The target was a response regulator from Paraburkholderia, possibly a single domain of it.

Target sequence: MREKSVRTKTVCVIDDELAIRQSTMAMARSLGYHAYAFACAEDFLTSGVPERIDCLVCDIQMSGMSGTALLSHMRTLGEVVPFIFVSGHVTAHDHLVISRYDAPLLEKPIEPDELAALLVTILGTP

Starting binder: MMELAERIAEELKRLGYKVTVWRFRNPNTGDTIYIIFAEKDGDATYLYFYFDEDGRLKRIVEE

Predicted structure:
Amino acid sequence: MREKSVRTKTVCVIDDELAIRQSTMAMARSLGYHAYAFACAEDFLTSGVPERIDCLVCDIQMSGMSGTALLSHMRTLGEVVPFIFVSGHVTAHDHLVISRYDAPLLEKPIEPDELAALLVTILGTP
Amino acid sequence: MMELAERIAEELKRLGYKVTVWRFRNPNTGDTIYIIFAEKDGDATYLYFYFDEDGRLKRIVEE
């Protein structure tokens, strides 16, 4: 008998741009996932959500804690949640950081088909 | 037809809404989904248009 109690997966979006935050959350929901969104890493970290997510879609360049700093912080806490990074401008330094963490990167403006495919690959069918 | 979603987005723009449109294919179902995010004066609305592989409208959802 195949296992039957698969819980709905949850996507968290962190991006300081309202349109991206809202559109990404709406996409995740339209694919059948639960979704939360935060304007900054600090609000995410204090929310009580970090232990309950299955994928993080996170802007790299944010005021305050950067997306890569957030990833590093969560890894030191033992959290292994997958990240998808989003960036408006990808520098050589960004490529080095992304390679180190083995995380996908999407350049803004986000190609919706690419993001949807990544989410389904990481999370499976809801 | 997918033109319906685009026409509605244009009409919302004419009514003064700031409109963002995302269009993508759901890899699980093969559906094409249009997400129209429309905002005006602090109010915000999502419209979701689901089209099958043949381009036929399956459903519309408003949030």

Nothing here rests on a binding measurement; every structure and every effect was predicted.

Round 1 tested F24D in the binder's first strand. The starting design, which served as the first incumbent, could not be placed reliably on the target, so Phe24 had no assignable partners. Predicted binding of the variant showed a loss relative to the incumbent. Its placement was also uncertain, leaving no contacts to explain the result.

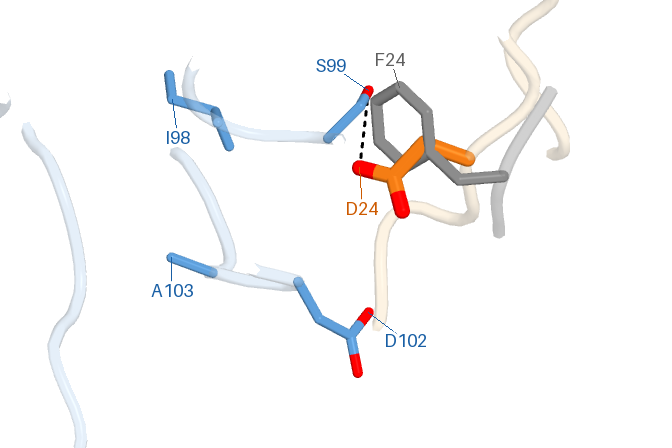
F24D near target Ile98, Ser99, Asp102 and Ala103, with the old binder laid onto the new pose, the old side chain gray, the new one orange and target residues blue. The close-ups each come from a single predicted structure, whose polar contacts are dashed; some don't hold up in repeat predictions, and the text doesn't count them.

Round 2 made N28D in a binder loop, where the partners of Asn28 were likewise unknown. Following this mutation, the modelled complex was less stable. The variant had no dependable pose either, so the cost of the added negative charge could not be traced to any part of the target.

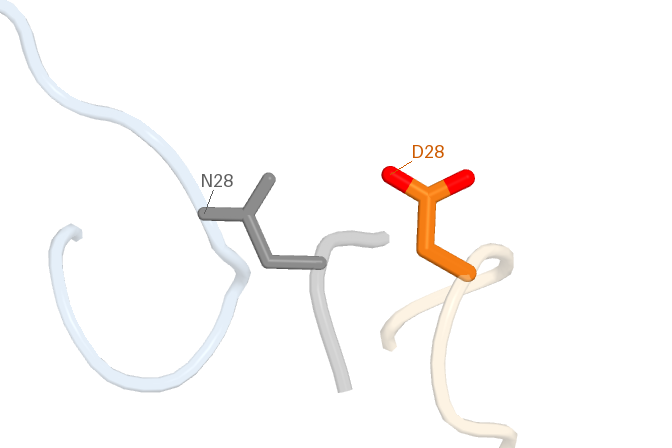
N28D, with the old binder laid onto the new pose and no target residue close enough to draw.

Round 3 introduced Y46F, removing the hydroxyl from binder Tyr46, a third-strand residue with no established contacts. Set against the incumbent, the variant was far superior in predicted binding. The binder now took a well-defined position, with Phe46 against target Gln22 and Ala26. A plain ring probably suited this helical surface because it could be buried without stripping water from a hydroxyl. Y46F was carried forward.

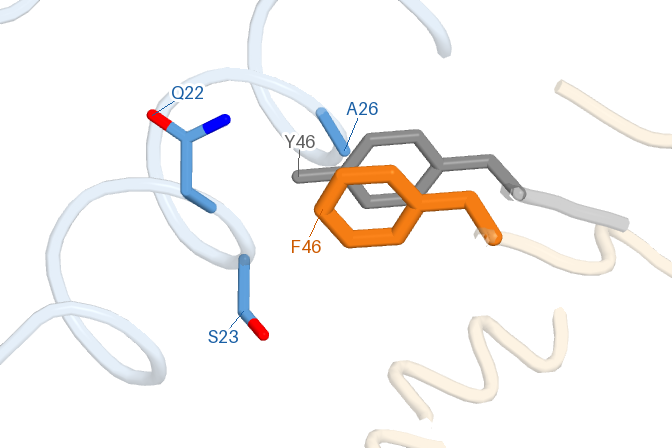
Y46F beside target Gln22, Ser23 and Ala26.

Round 4 tried W22L in the first strand, where binder Trp22 lay across target Ser23, Thr24, Met27, Ile110, Pro112 and Leu115. The result was a loss in computed binding. Leu22 reached only Ser23. Elsewhere, binder Phe37 left target Leu18, and binder Asn28 traded its hydrogen bond to target Thr125 for contact with Val120. Leucine seemed too small to span the patch that the indole had covered.

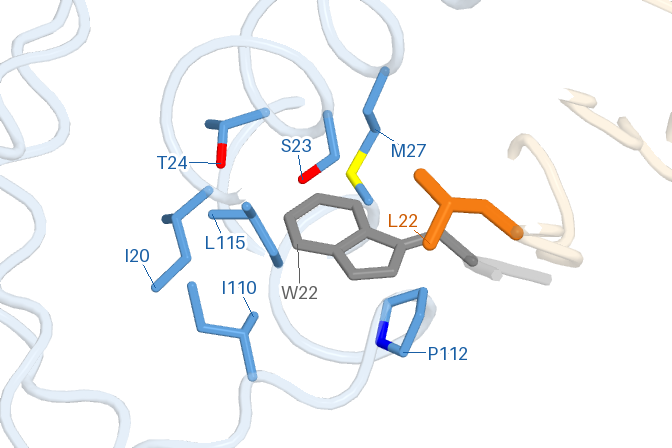
W22L among target Ser23, Thr24, Met27, Ile110, Pro112 and Leu115.

Round 5 made F24L. In the incumbent, binder Phe24 rested on target Met27, Leu31, Pro112, Asp113 and Ala116. After the mutation, the predicted complex was about equally stable, and the incumbent stayed. Leu24 kept only Leu31 and Pro112, and binder Trp22 lost target Thr24, Ile110 and Pro112. New contacts may have compensated: binder Pro27, Asn28 and Ile35 picked up target Ala116, Val120 and Ser30, respectively.

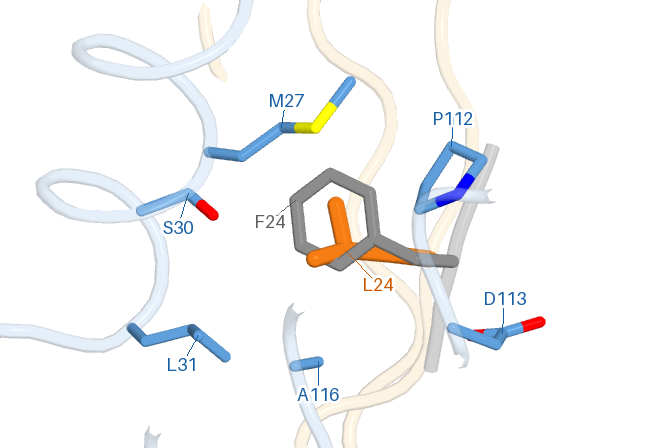
F24L with target Met27, Leu31, Pro112, Asp113 and Ala116.

Round 6 reversed a first-strand charge with R25E. Binder Arg25 had formed a backbone hydrogen bond to target Asp113. Compared with the incumbent, the variant's predicted binding was inferior. Glu25 preserved that bond, although binder Tyr50 parted from target Ser30. The likely cost was electrostatic, since an acid had replaced a positive side chain near the acidic Asp113.

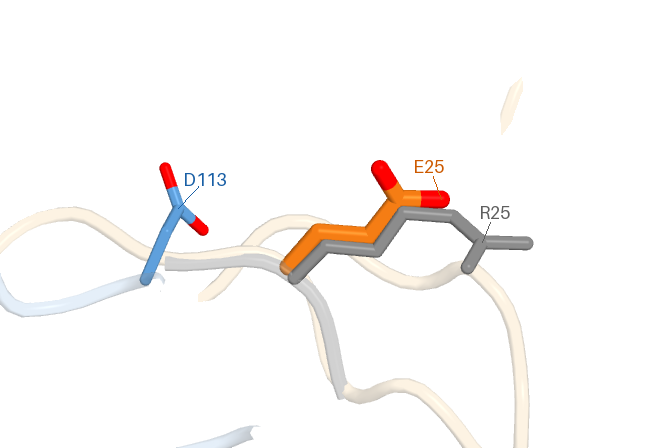
R25E next to target Asp113.

Round 7 tested W22R, replacing the binder indole that stretched from target Ser23, Thr24 and Met27 to Ile110, Pro112 and Leu115. Modelled binding suffered a large loss, and the variant could no longer be positioned with confidence. Arginine was long, but presumably its charged tip was a poor substitute for a broad ring on this largely nonpolar patch.

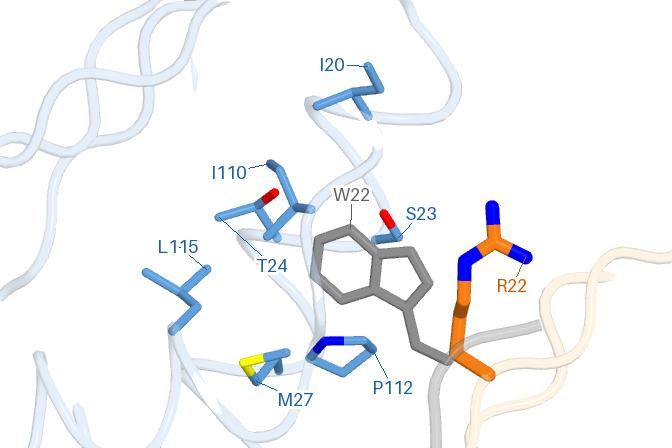
W22R with target Ser23, Thr24, Met27, Ile110, Pro112 and Leu115.

Round 8 put N28Y into the loop, where binder Asn28 touched and hydrogen-bonded to target Thr125. The resulting complex was predicted to be less stable. Yet Tyr28 contacted target Leu31, Val120, Thr125 and Pro126 and hydrogen-bonded to Tyr33 and the Gly124 backbone. Binder Asn26 also gained a hydrogen bond to the backbone of target Ser30, and binder Ile35 reached target Ser23. Against this, binder Pro27 and Tyr50 lost target Val120 and Ser30, respectively. The bulky ring may have won its contacts by displacing better packing.

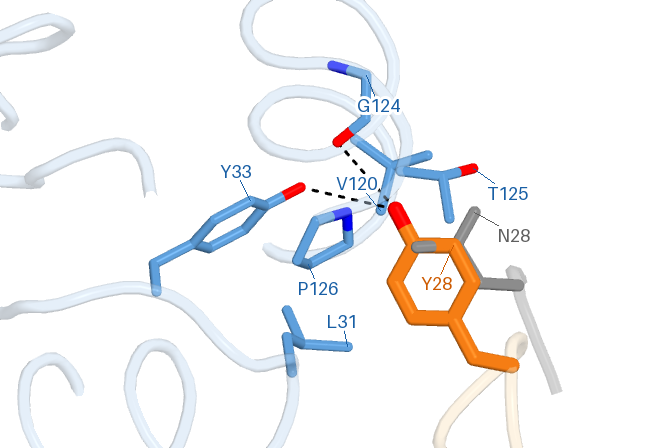
N28Y among target Leu31, Tyr33, Val120, Gly124, Thr125 and Pro126.

Round 9 made F37R in the second strand, where binder Phe37 covered target Leu18, Ala19 and Gln22. Beside the incumbent, the variant was far inferior in computed binding. Arg37 still met Ala19 and Gln22 and added a hydrogen bond to the latter, but it lost Leu18. That bond apparently could not repay the loss of hydrophobic cover and the cost of bringing a charge to the interface.

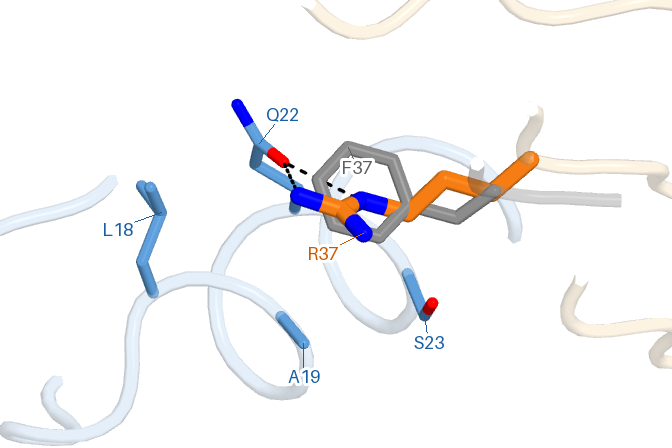
F37R facing target Leu18, Ala19, Gln22 and Ser23.

Round 10 tried N28L, removing the binder amide at the position that hydrogen-bonded to target Thr125. Predicted binding showed a gain over the incumbent. Leu28 gave up Thr125 and settled against target Val120. A medium-sized hydrophobic side chain on that helix was plausibly worth more than a polar link to the target's tail, which may be mobile. N28L joined Y46F in the incumbent.

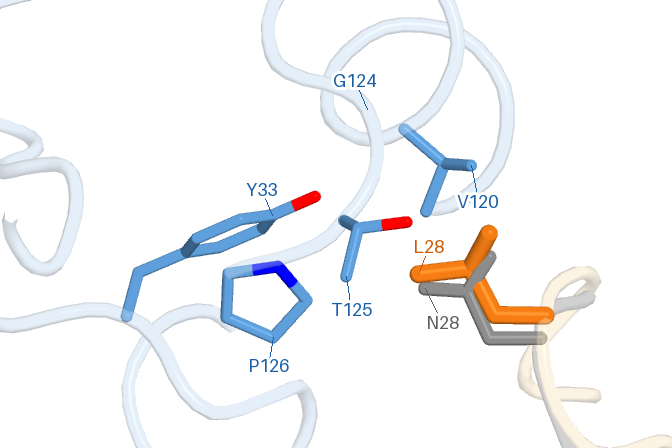
N28L near target Tyr33, Val120, Gly124 and Thr125.

Round 11 changed the same position with L28F, starting from binder Leu28 on target Val120. With this mutation, the modelled complex was less stable. Phe28 retained Val120 and extended to target Gly124, Thr125 and Pro126. As with tyrosine, wider contact with the tail brought no benefit, suggesting that an aromatic ring fitted this loop less well than leucine.

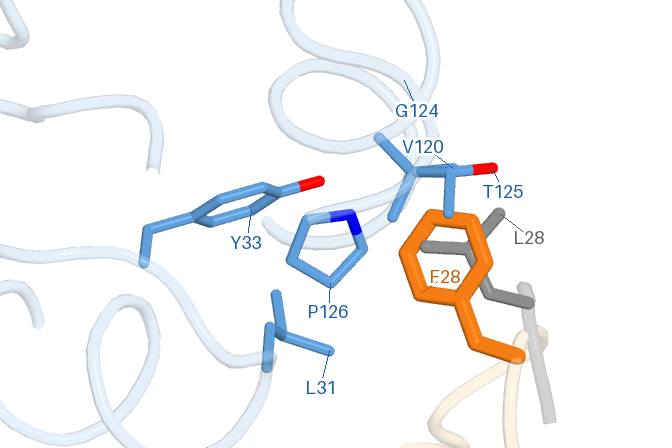
L28F near target Val120, Gly124, Thr125 and Pro126.

Round 12 tested E62V in the fourth strand, where binder Glu62 had no lasting contact with the target. The variant's predicted binding was essentially indistinguishable from the incumbent's, and the mutation was not kept. Val62 did not engage the target either, which probably explained why the change mattered so little.

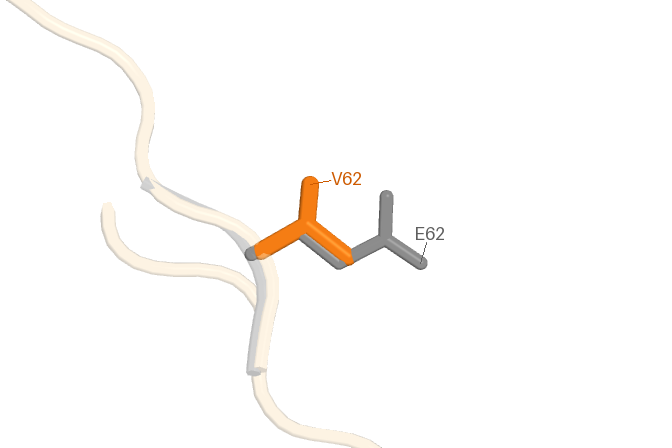
E62V, with no target residue near enough to show.

Round 13 introduced I35S in the second strand, where binder Ile35 sat on target Ala26 and Met27. The outcome was a large loss in predicted binding. Ser35 only grazed Ala26, and binder Tyr48 came away from target Ser30, although binder Thr20 and Leu28 gained target Ala19 and Pro126, respectively. The small polar side chain likely left a gap in the middle of the hydrophobic interface.

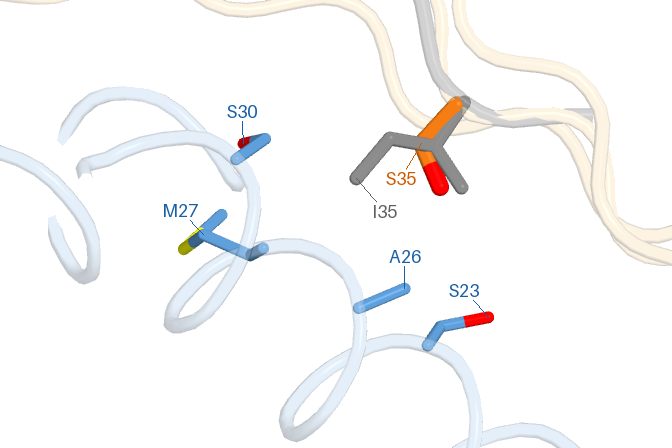
I35S opposite target Ser23, Ala26, Met27 and Ser30.

Round 14 made R25W at the binder arginine whose backbone bonded to target Asp113. Following the substitution, the computed complex was less stable. Trp25 kept the backbone hydrogen bond, as glutamate had, so the contacts did not account for the decline. Both replacements removed a positive charge, which pointed to a longer-range attraction between the arginine and Asp113.

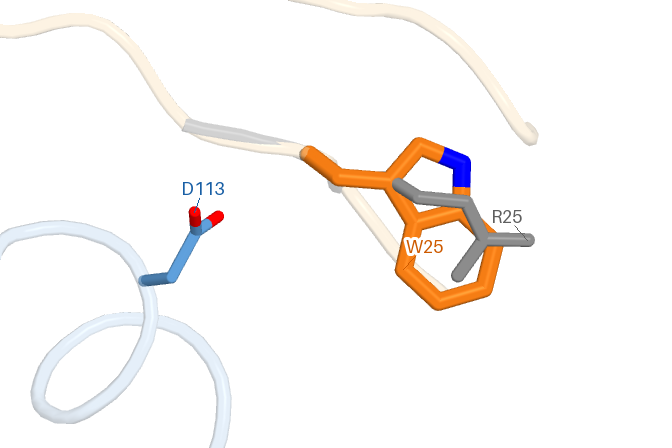
R25W next to target Asp113.

Round 15 tried P27W in the loop, where binder Pro27 leaned on target Val120. Against the incumbent, predicted binding was far inferior. No reliable pose emerged, so the cause could only be inferred: tryptophan may have been too large for the space beside the target helix, or the loop may have needed proline to hold its shape.

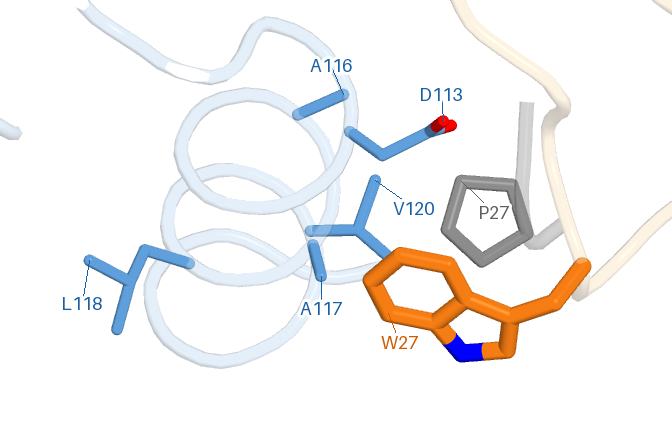
P27W laid onto the earlier design's pose, near target Asp113, Ala116, Ala117 and Val120.

Round 16 placed A5P in the binder's first helix, where Ala5 made no consistent contact with the target. Computed binding registered a gain over the incumbent. Pro5 had no steady partner on the target either, so the contacts offered no explanation. Proline usually disturbs a helix beyond its first turn, and any benefit here was presumably indirect. A5P was carried forward with N28L and Y46F.

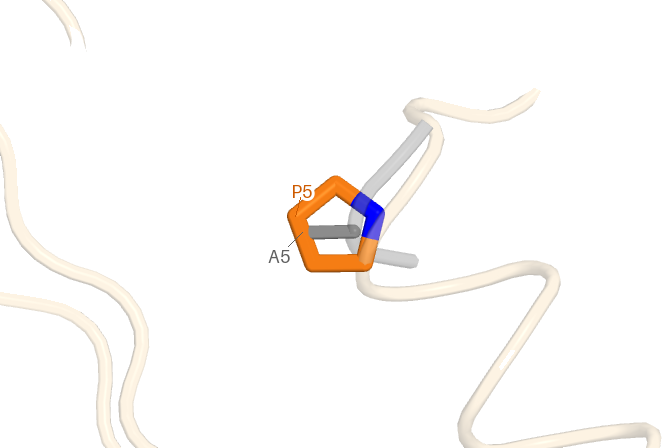
A5P, with no target residue within drawing range.

Round 17 tested F24V, shrinking the binder side chain that met target Met27, Leu31, Pro112, Asp113 and Ala116. Afterward, the modelled complex was far less stable. Val24 held Met27, Pro112 and Asp113 but missed Leu31 and Ala116, and binder Tyr50 lost target Ser30. Since leucine had been tolerated, the problem was probably valine's shorter reach more than its lack of a ring.

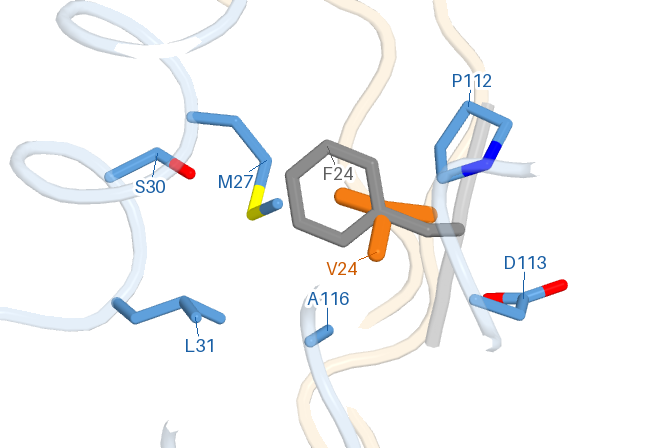
F24V among target Met27, Leu31, Pro112, Asp113 and Ala116.

Round 18 made F24K, replacing the same binder ring between target Met27, Leu31 and the helix bearing Pro112. The variant was far inferior to the incumbent in predicted binding and had no trustworthy placement. Lysine had the length that valine lacked, but burying its charge in this hydrophobic site was likely too costly, even with target Asp113 nearby.

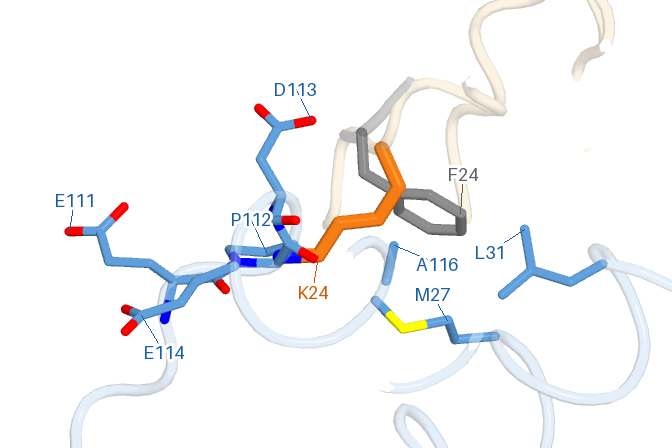
F24K laid onto the earlier design's pose, near target Met27, Leu31, Pro112 and Asp113.

Round 19 repeated F24D, now in a binder whose Phe24 had defined contacts with target Met27, Leu31, Pro112, Asp113 and Ala116. Predicted binding showed a large loss relative to the incumbent, and the pose became uncertain. Aspartate probably combined several faults, being short, charged in a nonpolar site and liable to repel Asp113.

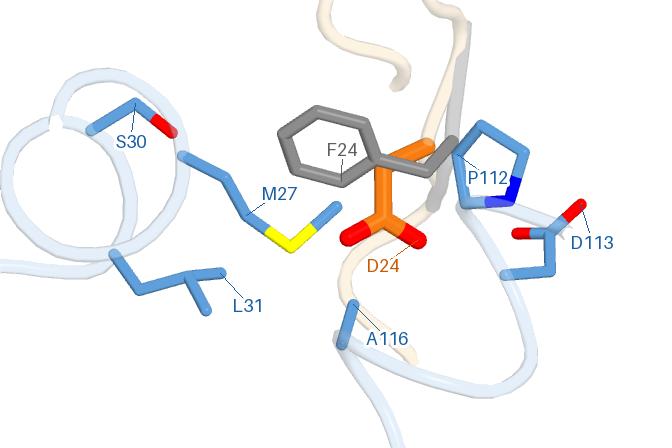
F24D laid onto the earlier design's pose, near target Met27, Leu31, Asp113 and Ala116.

The best design overall was A5P+N28L+Y46F, which had a confidently modelled interface and far better predicted binding than the start.

Final binder: MMELPERIAEELKRLGYKVTVWRFRNPLTGDTIYIIFAEKDGDATFLYFYFDEDGRLKRIVEE

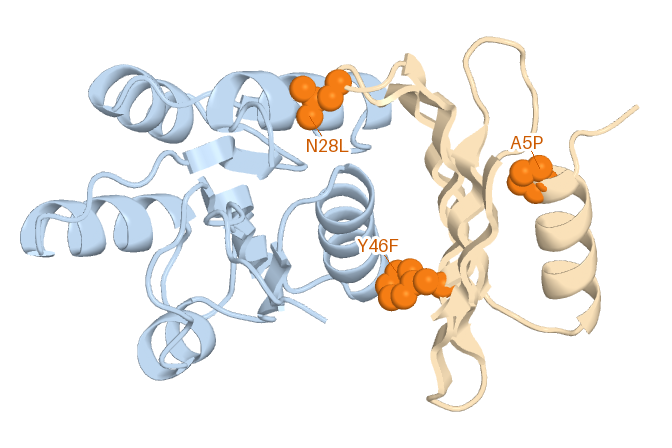
The whole final complex, with the target pale blue, the binder pale orange and the side chains that differ from the start as orange spheres.

The predictions favored a binder that laid a hydrophobic sheet face across the target's helices. On the first strand, they preferred the broad ring of Trp22, spanning target Ser23 and Met27 through to Ile110 and Leu115, and a large nonpolar residue at position 24 against target Leu31 and Pro112, where phenylalanine and leucine did about equally well. On the next strands, they favored binder Ile35 over target Ala26 and Met27, binder Phe37 over target Leu18 and Ala19, and phenylalanine in place of tyrosine at position 46, facing target Gln22 and Ala26. Binder Ile33, Tyr48 and Tyr50 gathered around target Ser30 but were never varied.

At the edge of this face, the models preferred binder Arg25 near target Asp113, and binder Pro27 and Leu28 against target Val120. They also favored binder Pro5, for no reason visible at the interface. They disfavored charges at binder positions 22, 24 and 37, side chains too short to fill positions 22, 24 and 35, loss of the arginine at 25, and aromatic bulk at 27 or 28. Extra contacts and hydrogen bonds did not improve predicted binding when they came at the expense of this hydrophobic packing.